# Reading a minibinder's interface with a DUF4160 protein

The target is a bacterial protein containing a DUF4160 domain, and the sequence used here may cover only one domain of it.

Target sequence: MPVVFEKDGYKFFFYSNDHRPVHVHVRHGDGEAVFDVEDGVELRESQSMKVNELSRAQRLAREHRQLIVEKWYEHLG

The site spans a helix running through target V51, L54, S55, Q58, R59 and R62, along with nearby strands and loops that include E42, L43, R44 and S46. The binder is a 71-residue minibinder with three helices.

Starting binder: MGYEELADEMLEFIHSTKNPTIKRKIKKAFSALLLAMDEFEGEPSEETLRKLRRVMRESREALEELKAEDQ

Co-folded model of the target and the binder:
Amino acid sequence: MPVVFEKDGYKFFFYSNDHRPVHVHVRHGDGEAVFDVEDGVELRESQSMKVNELSRAQRLAREHRQLIVEKWYEHLG
Amino acid sequence: MGYEELADEMLEFIHSTKNPTIKRKIKKAFSALLLAMDEFEGEPSEETLRKLRRVMRESREALEELKAEDQ
Repeated sequence: MPVVFEKDGYKFFFYSNDHRPVHVHVRHGDGEAVFDVEDGVELRESQSMKVNELSRAQRLAREHRQLIVEKWYEHLG
Repeated sequence: MGYEELADEMLEFIHSTKNPTIKRKIKKAFSALLLAMDEFEGEPSEETLRKLRRVMRESREALEELKAEDQ
């Protein structure tokens, strides 16, 4: 699994077989979420993540959106 | 202030609704609420608080309307 970046205990990564729309997986503690990042940043799904964790994960995804999209096309596009 | 409680309610609805159109709509409102919460917590000000209060009102309205539609 290619890791895109990791910050503050949040690991952002792709699966090798992911497909469009452009999205990123995030893990923090026991929780995980998926954000669509093609047109802004929006929660696709989550499991075992508290709202404050999702808010922080969304912020990190927004701050690093360009990197996430660039890495997507580099590895999966 | 209650914005975390509202966000929890919206997240619960996101996980429970089986209607994809309703799910997409509530996810959009939820994303807007998370952003307003983050902006306020990162820079507490009259402007970020005013925006947060407006988004909270809109989110509560969306939640109530979509729950009723989902019935």

However reasonable they look, the structures and binding effects described here are all computed, and none is measured. Each candidate makes a single edit to the best design so far and is compared with it.

## The flanks of the binding face

How does E4M, near the start of binder helix 1, affect the design?

Prediction: The candidate ranks better. Binder E4 has no steady contact with the target, whereas M4 packs against target V51. Methionine's flexible, nonpolar side chain probably covers this valine better than a charged glutamate can. The gain comes despite losses elsewhere: binder K27 stops packing against target R44, and binder S31 and L34 lose hydrogen bonds to target V41 and S55, respectively. E4M is carried forward.

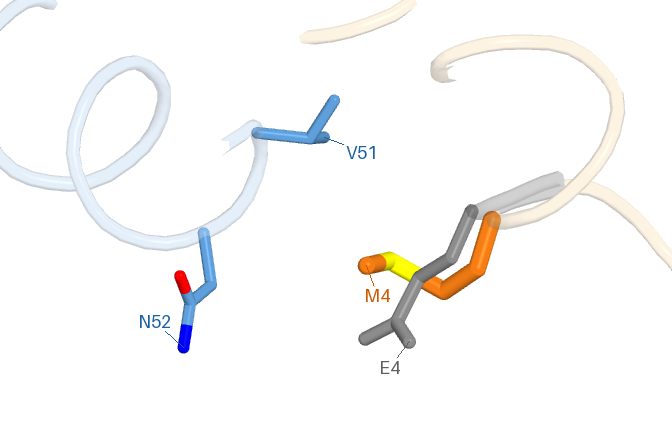
Binder edit E4M is shown near target V51 and N52, with the old side chain in gray, the new one in orange and target residues in blue. The close-ups each come from a single predicted structure, whose polar contacts are dashed; the text follows the consensus of the predictions, so the two can differ.

What follows from E39A, toward the end of binder helix 2?

Prediction: The edit is predicted to be harmless, with no real gain. Neither glutamate nor alanine makes steady contact with the target here. A salt bridge appears elsewhere, between binder K28 and target E42, without improving the ranking. The binder keeps E39.

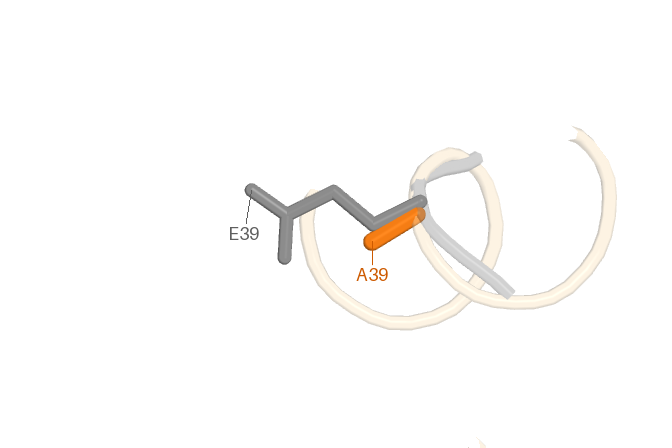
Binder edit E39A is shown, with no target residue close enough to draw.

## The middle of the binding face

How does the design respond to L11D in binder helix 1?

Prediction: By the model, this candidate is far less likely to bind. Binder L11 rests against target V51 and L54, while D11 only grazes those two and S46. Aspartate gives up the packing and sets a negative charge beside nonpolar side chains, where shedding its water is probably costly. L11 stays.

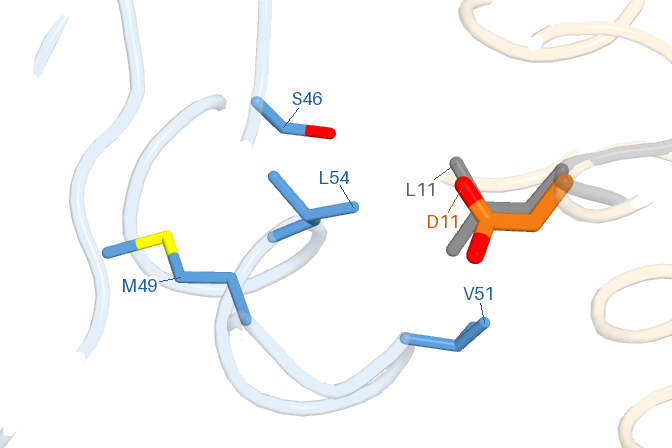
Binder edit L11D is shown among target S46, M49, V51 and L54.

What does F30Y do in binder helix 2?

Prediction: It is predicted to diminish binding sharply. Binder F30 lies against target L43 and L54, a good match between an aromatic ring and two leucines. With Y30 the model cannot place the binder confidently, so the new contacts are unknown. One plausible reading is that the added hydroxyl finds neither room nor a hydrogen-bond partner there. The edit is dropped.

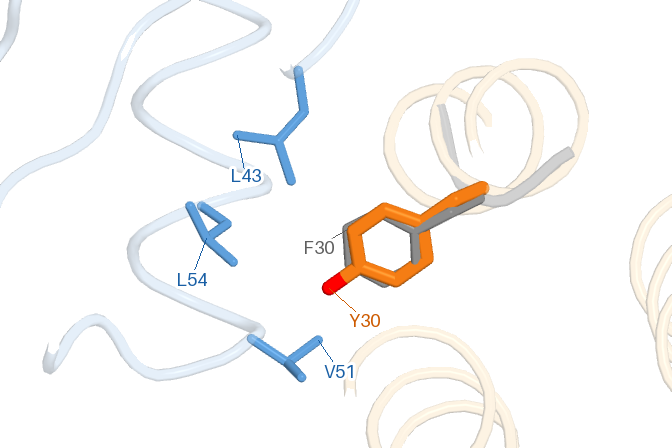
Binder edit F30Y is shown with target L43, V51 and L54.

How does L11I, which swaps binder leucine for its isomer, compare?

Prediction: It ranks far worse. Binder I11 still meets target L54 but loses leucine's contact with V51, and renewed packing between binder K27 and target R44 does not make up for it. Isoleucine branches at the beta carbon, right beside the backbone, while leucine branches one carbon farther out. Shape therefore seems to matter here even when size and nonpolar character are unchanged. L11 is retained.

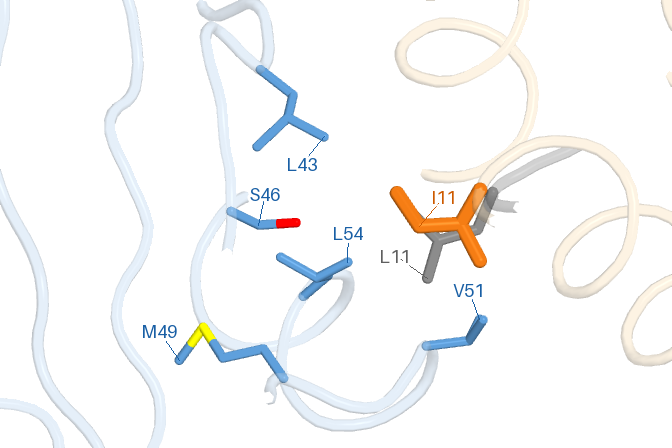
Binder edit L11I is shown near target L43, S46, M49, V51 and L54.

What happens with L11V at the same binder position?

Prediction: The edit is predicted to be very harmful. Where L11 reaches target V51 and L54, the V11 candidate yields no reliable arrangement of the complex, so its contacts cannot be read. Valine is shorter than leucine and beta-branched like isoleucine, which may both limit its reach and suit the helix less well. It is not carried forward.

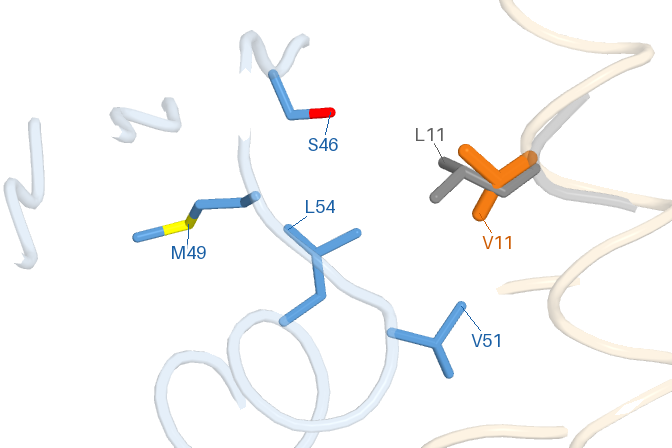
Binder edit L11V is shown with target S46, M49, V51 and L54.

What is the effect of S31K in binder helix 2?

Prediction: Binding is predicted to diminish greatly. In the best design so far, binder S31 hydrogen-bonds to the backbone of target L43 and engages target Q58 through both side chain and backbone. K31 trades these bonds for a salt bridge with target E42.

The rest of the interface shifts too. Binder D38 and E41 gain salt bridges with target R62 and R59, respectively. Meanwhile binder H15 loses a hydrogen bond to target S46, binder K27 loses its bond to target R44, and binder L34 comes away from target L54. The long lysine probably cannot fit where serine does, and the added charge pairs do not repay the disruption. S31 stays.

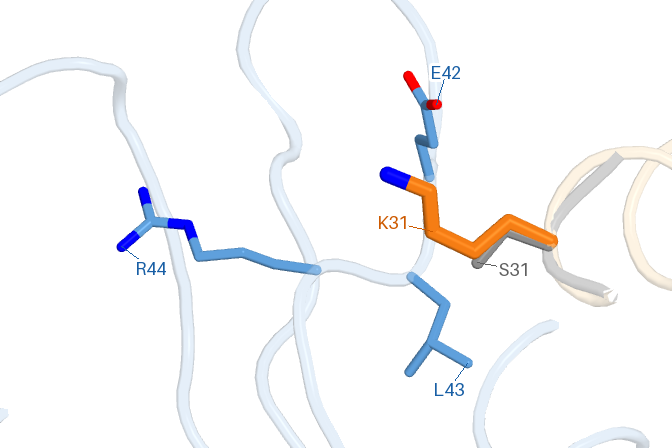
Binder edit S31K is shown near target E42, L43 and R44, with the old binder laid onto the new pose.

How does the design fare with K27A, one turn earlier in binder helix 2?

Prediction: This candidate is more likely to bind, by the model. Binder K27 donates a hydrogen bond to the backbone of target R44, which A27 gives up in exchange for packing against target L43. Binder L11 also picks up contact with target K50, and binder K28 with target E42. A small, helix-friendly alanine may let the surfaces settle together, and it removes a positive charge from the neighborhood of R44. K27A joins E4M in the best design so far.

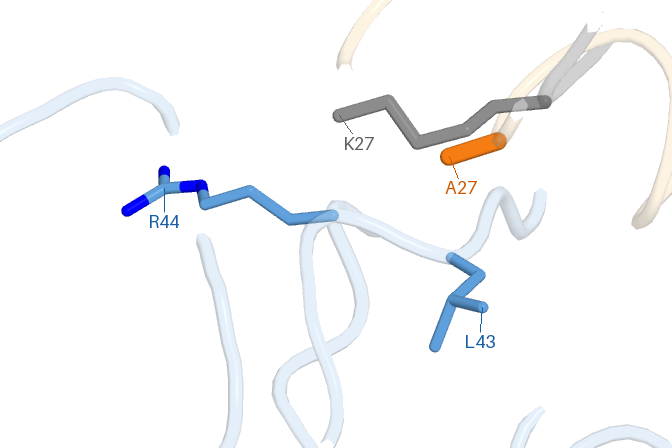
Binder edit K27A is shown beside target L43 and R44.

## Along the binder's three helices

What comes of G42R, at the end of binder helix 2?

Prediction: The ranking is essentially unchanged. Binder G42 has no steady target contact, and R42 brings its positive charge close to target R59. Like charges might be expected to repel, but a flexible side chain at the rim may be well screened by water. The glycine is kept.

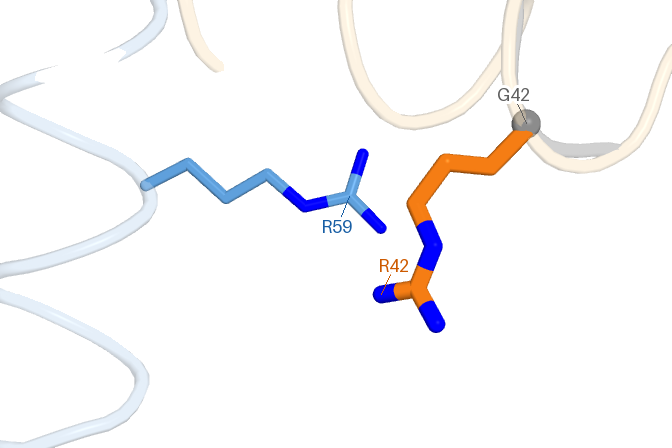
Binder edit G42R is shown near target R59.

Does E9D in binder helix 1 alter the outlook?

Prediction: The candidate is about as likely to bind as before, by the model. The edit shortens the side chain while preserving its charge, and neither version holds a contact with the target. E9 remains.

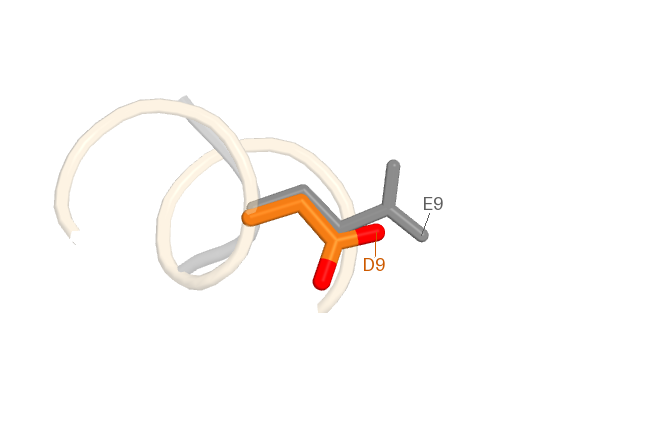
Binder edit E9D is shown, with no target residue within drawing range.

How does R53K in binder helix 3 perform?

Prediction: It is predicted to be harmless. One positive side chain replaces another, and neither engages the target steadily, so the interface has little to gain or lose. The binder keeps R53.

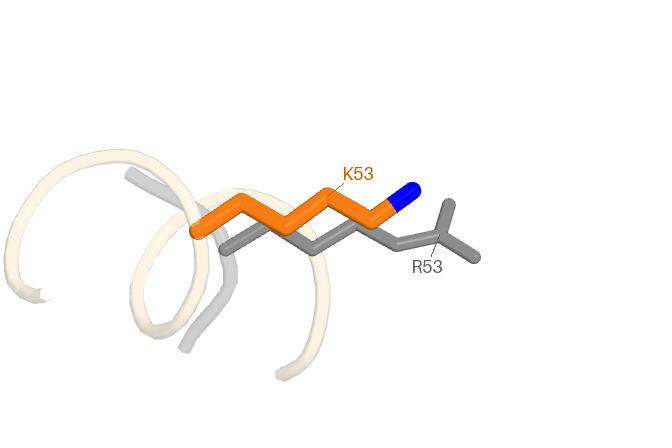
Binder edit R53K is shown, with no target residue near enough to include.

What about K67Q, late in binder helix 3?

Prediction: This candidate ranks about level with the best design so far. Glutamine removes a positive charge, but like the lysine it forms no lasting target contact. The edit is set aside.

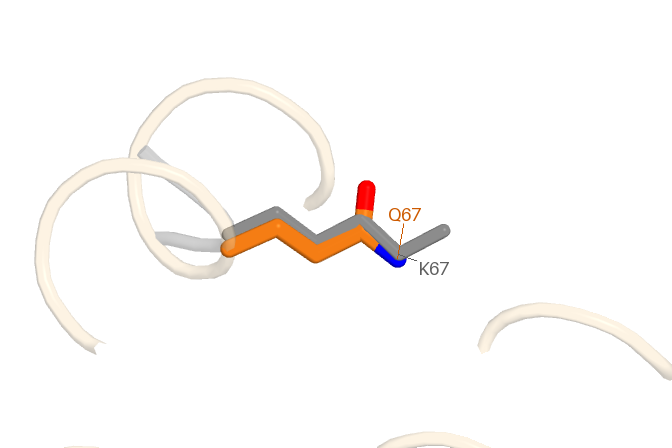
Binder edit K67Q is shown, with no target residue close enough to appear.

What does E65D do in the same binder helix?

Prediction: Binding is predicted to hold steady. Aspartate generally favors helices less than glutamate does, but no cost shows at this position, where neither acid has a regular partner on the target. E65 stays.

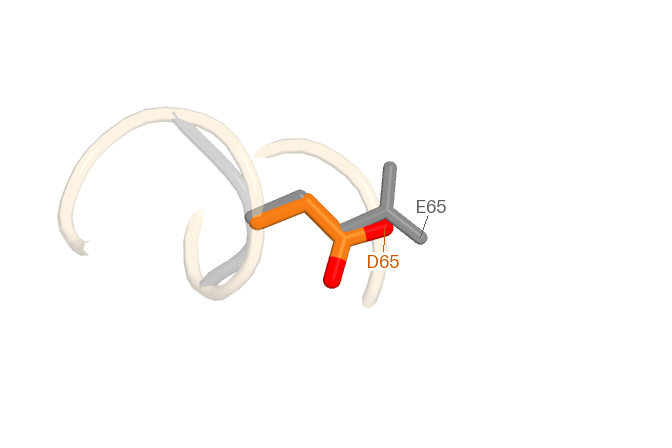
Binder edit E65D is shown, with no target residue nearby to draw.

## Facing the target's helix

How does D8E in binder helix 1 turn out?

Prediction: The edit is predicted to be neutral. Binder D8 only brushes target V51, while the longer E8 packs against it. With binder M4, A7 and L11 already around that valine, further contact from a charged side chain may add little. D8 is retained.

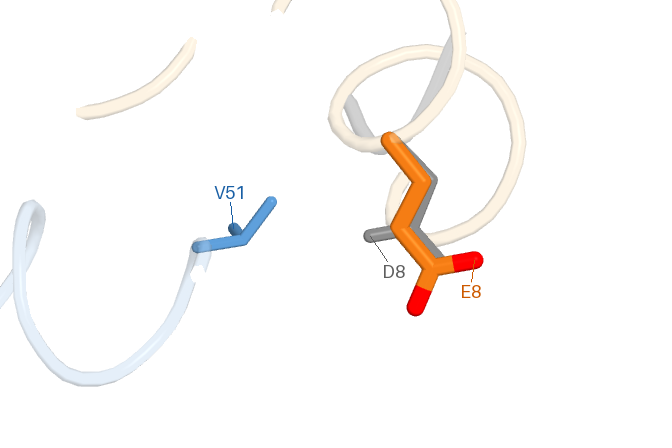
Binder edit D8E is shown beside target V51.

What is the result of D38S in binder helix 2?

Prediction: The two designs rank about the same. The salt bridge from binder D38 to target R59 becomes a hydrogen bond from S38. Elsewhere, binder H15 gains a hydrogen bond to the backbone of target S46, while binder L11 and A27 lose their packing against target K50 and L43, respectively. A neutral polar partner apparently serves R59 about as well as an acid. D38 stays.

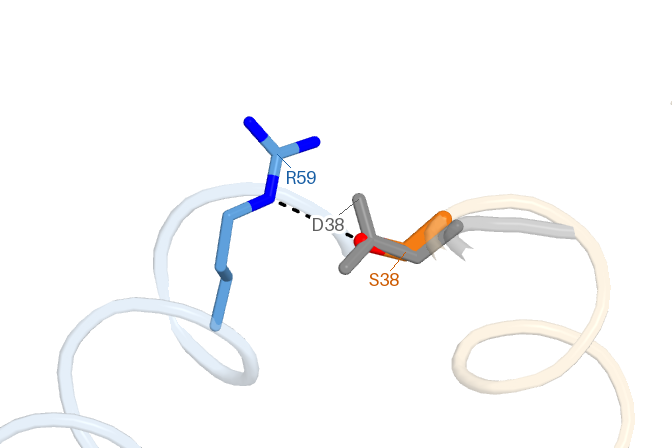
Binder edit D38S is shown with target R59.

How does L11N in binder helix 1 fare?

Prediction: By the model, the candidate is about as likely to bind as the best design so far. Binder L11 now packs against target K50, V51 and L54. N11 keeps only V51 among these but adds a hydrogen bond to the backbone of target M49, which may offset the lost packing.

Asparagine branches at the same carbon as leucine, unlike isoleucine and valine, and it lacks aspartate's charge. That could explain why it is tolerated, although those three were tried before K27A was present, so the comparison is imperfect. L11 is kept.

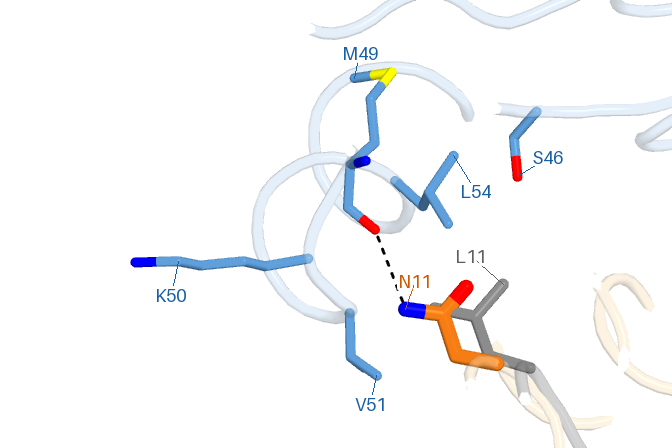
Binder edit L11N is shown among target S46, M49, K50, V51 and L54.

## The whole interface

The best design overall carries E4M and K27A. It ranks far better than the starting design, and its interface is predicted with confidence.

Final binder: MGYMELADEMLEFIHSTKNPTIKRKIAKAFSALLLAMDEFEGEPSEETLRKLRRVMRESREALEELKAEDQ

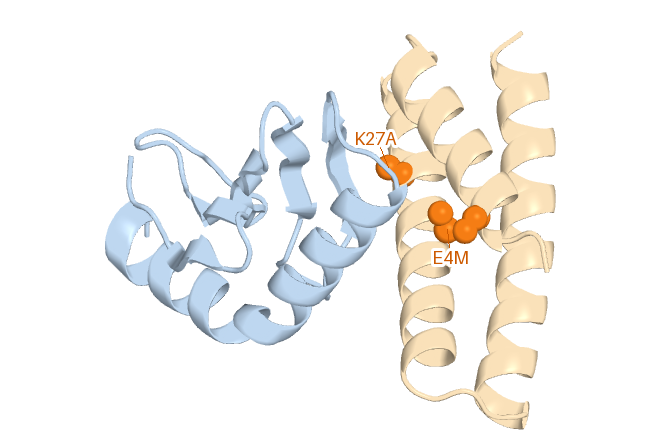
The whole final complex is shown with the target in pale blue, the binder in pale orange and the side chains that differ from the start as orange spheres.

The predictions favor a binder that covers the nonpolar patch formed by target L43, V51 and L54. From helix 1, binder M4, A7 and L11 gather around V51. From helix 2, binder A27 meets L43, F30 touches all three, and L34 lies along target L54, S55 and Q58. Position 4 does better with methionine than glutamate, and position 27 with alanine than lysine. Position 11 appears to need an uncharged side chain without beta branching, either leucine or a hydrogen-bonding asparagine, and position 30 favors phenylalanine's plain ring.

Polar contacts border this patch. Binder S31, small and able to hydrogen-bond, links target L43's backbone and Q58, and binder position 38 can meet target R59 with either aspartate or serine. Binder H15 bonds to target S46 and binder R24 pairs with target D36 despite lying near target R44, though neither binder position was edited.

The edits to avoid, by these predictions, are aspartate, isoleucine or valine at binder position 11, tyrosine at 30 and lysine at 31. Those tried at the rim of helix 2 or in helix 3 change little, and extra salt bridges appear to be no substitute for a close fit at the center.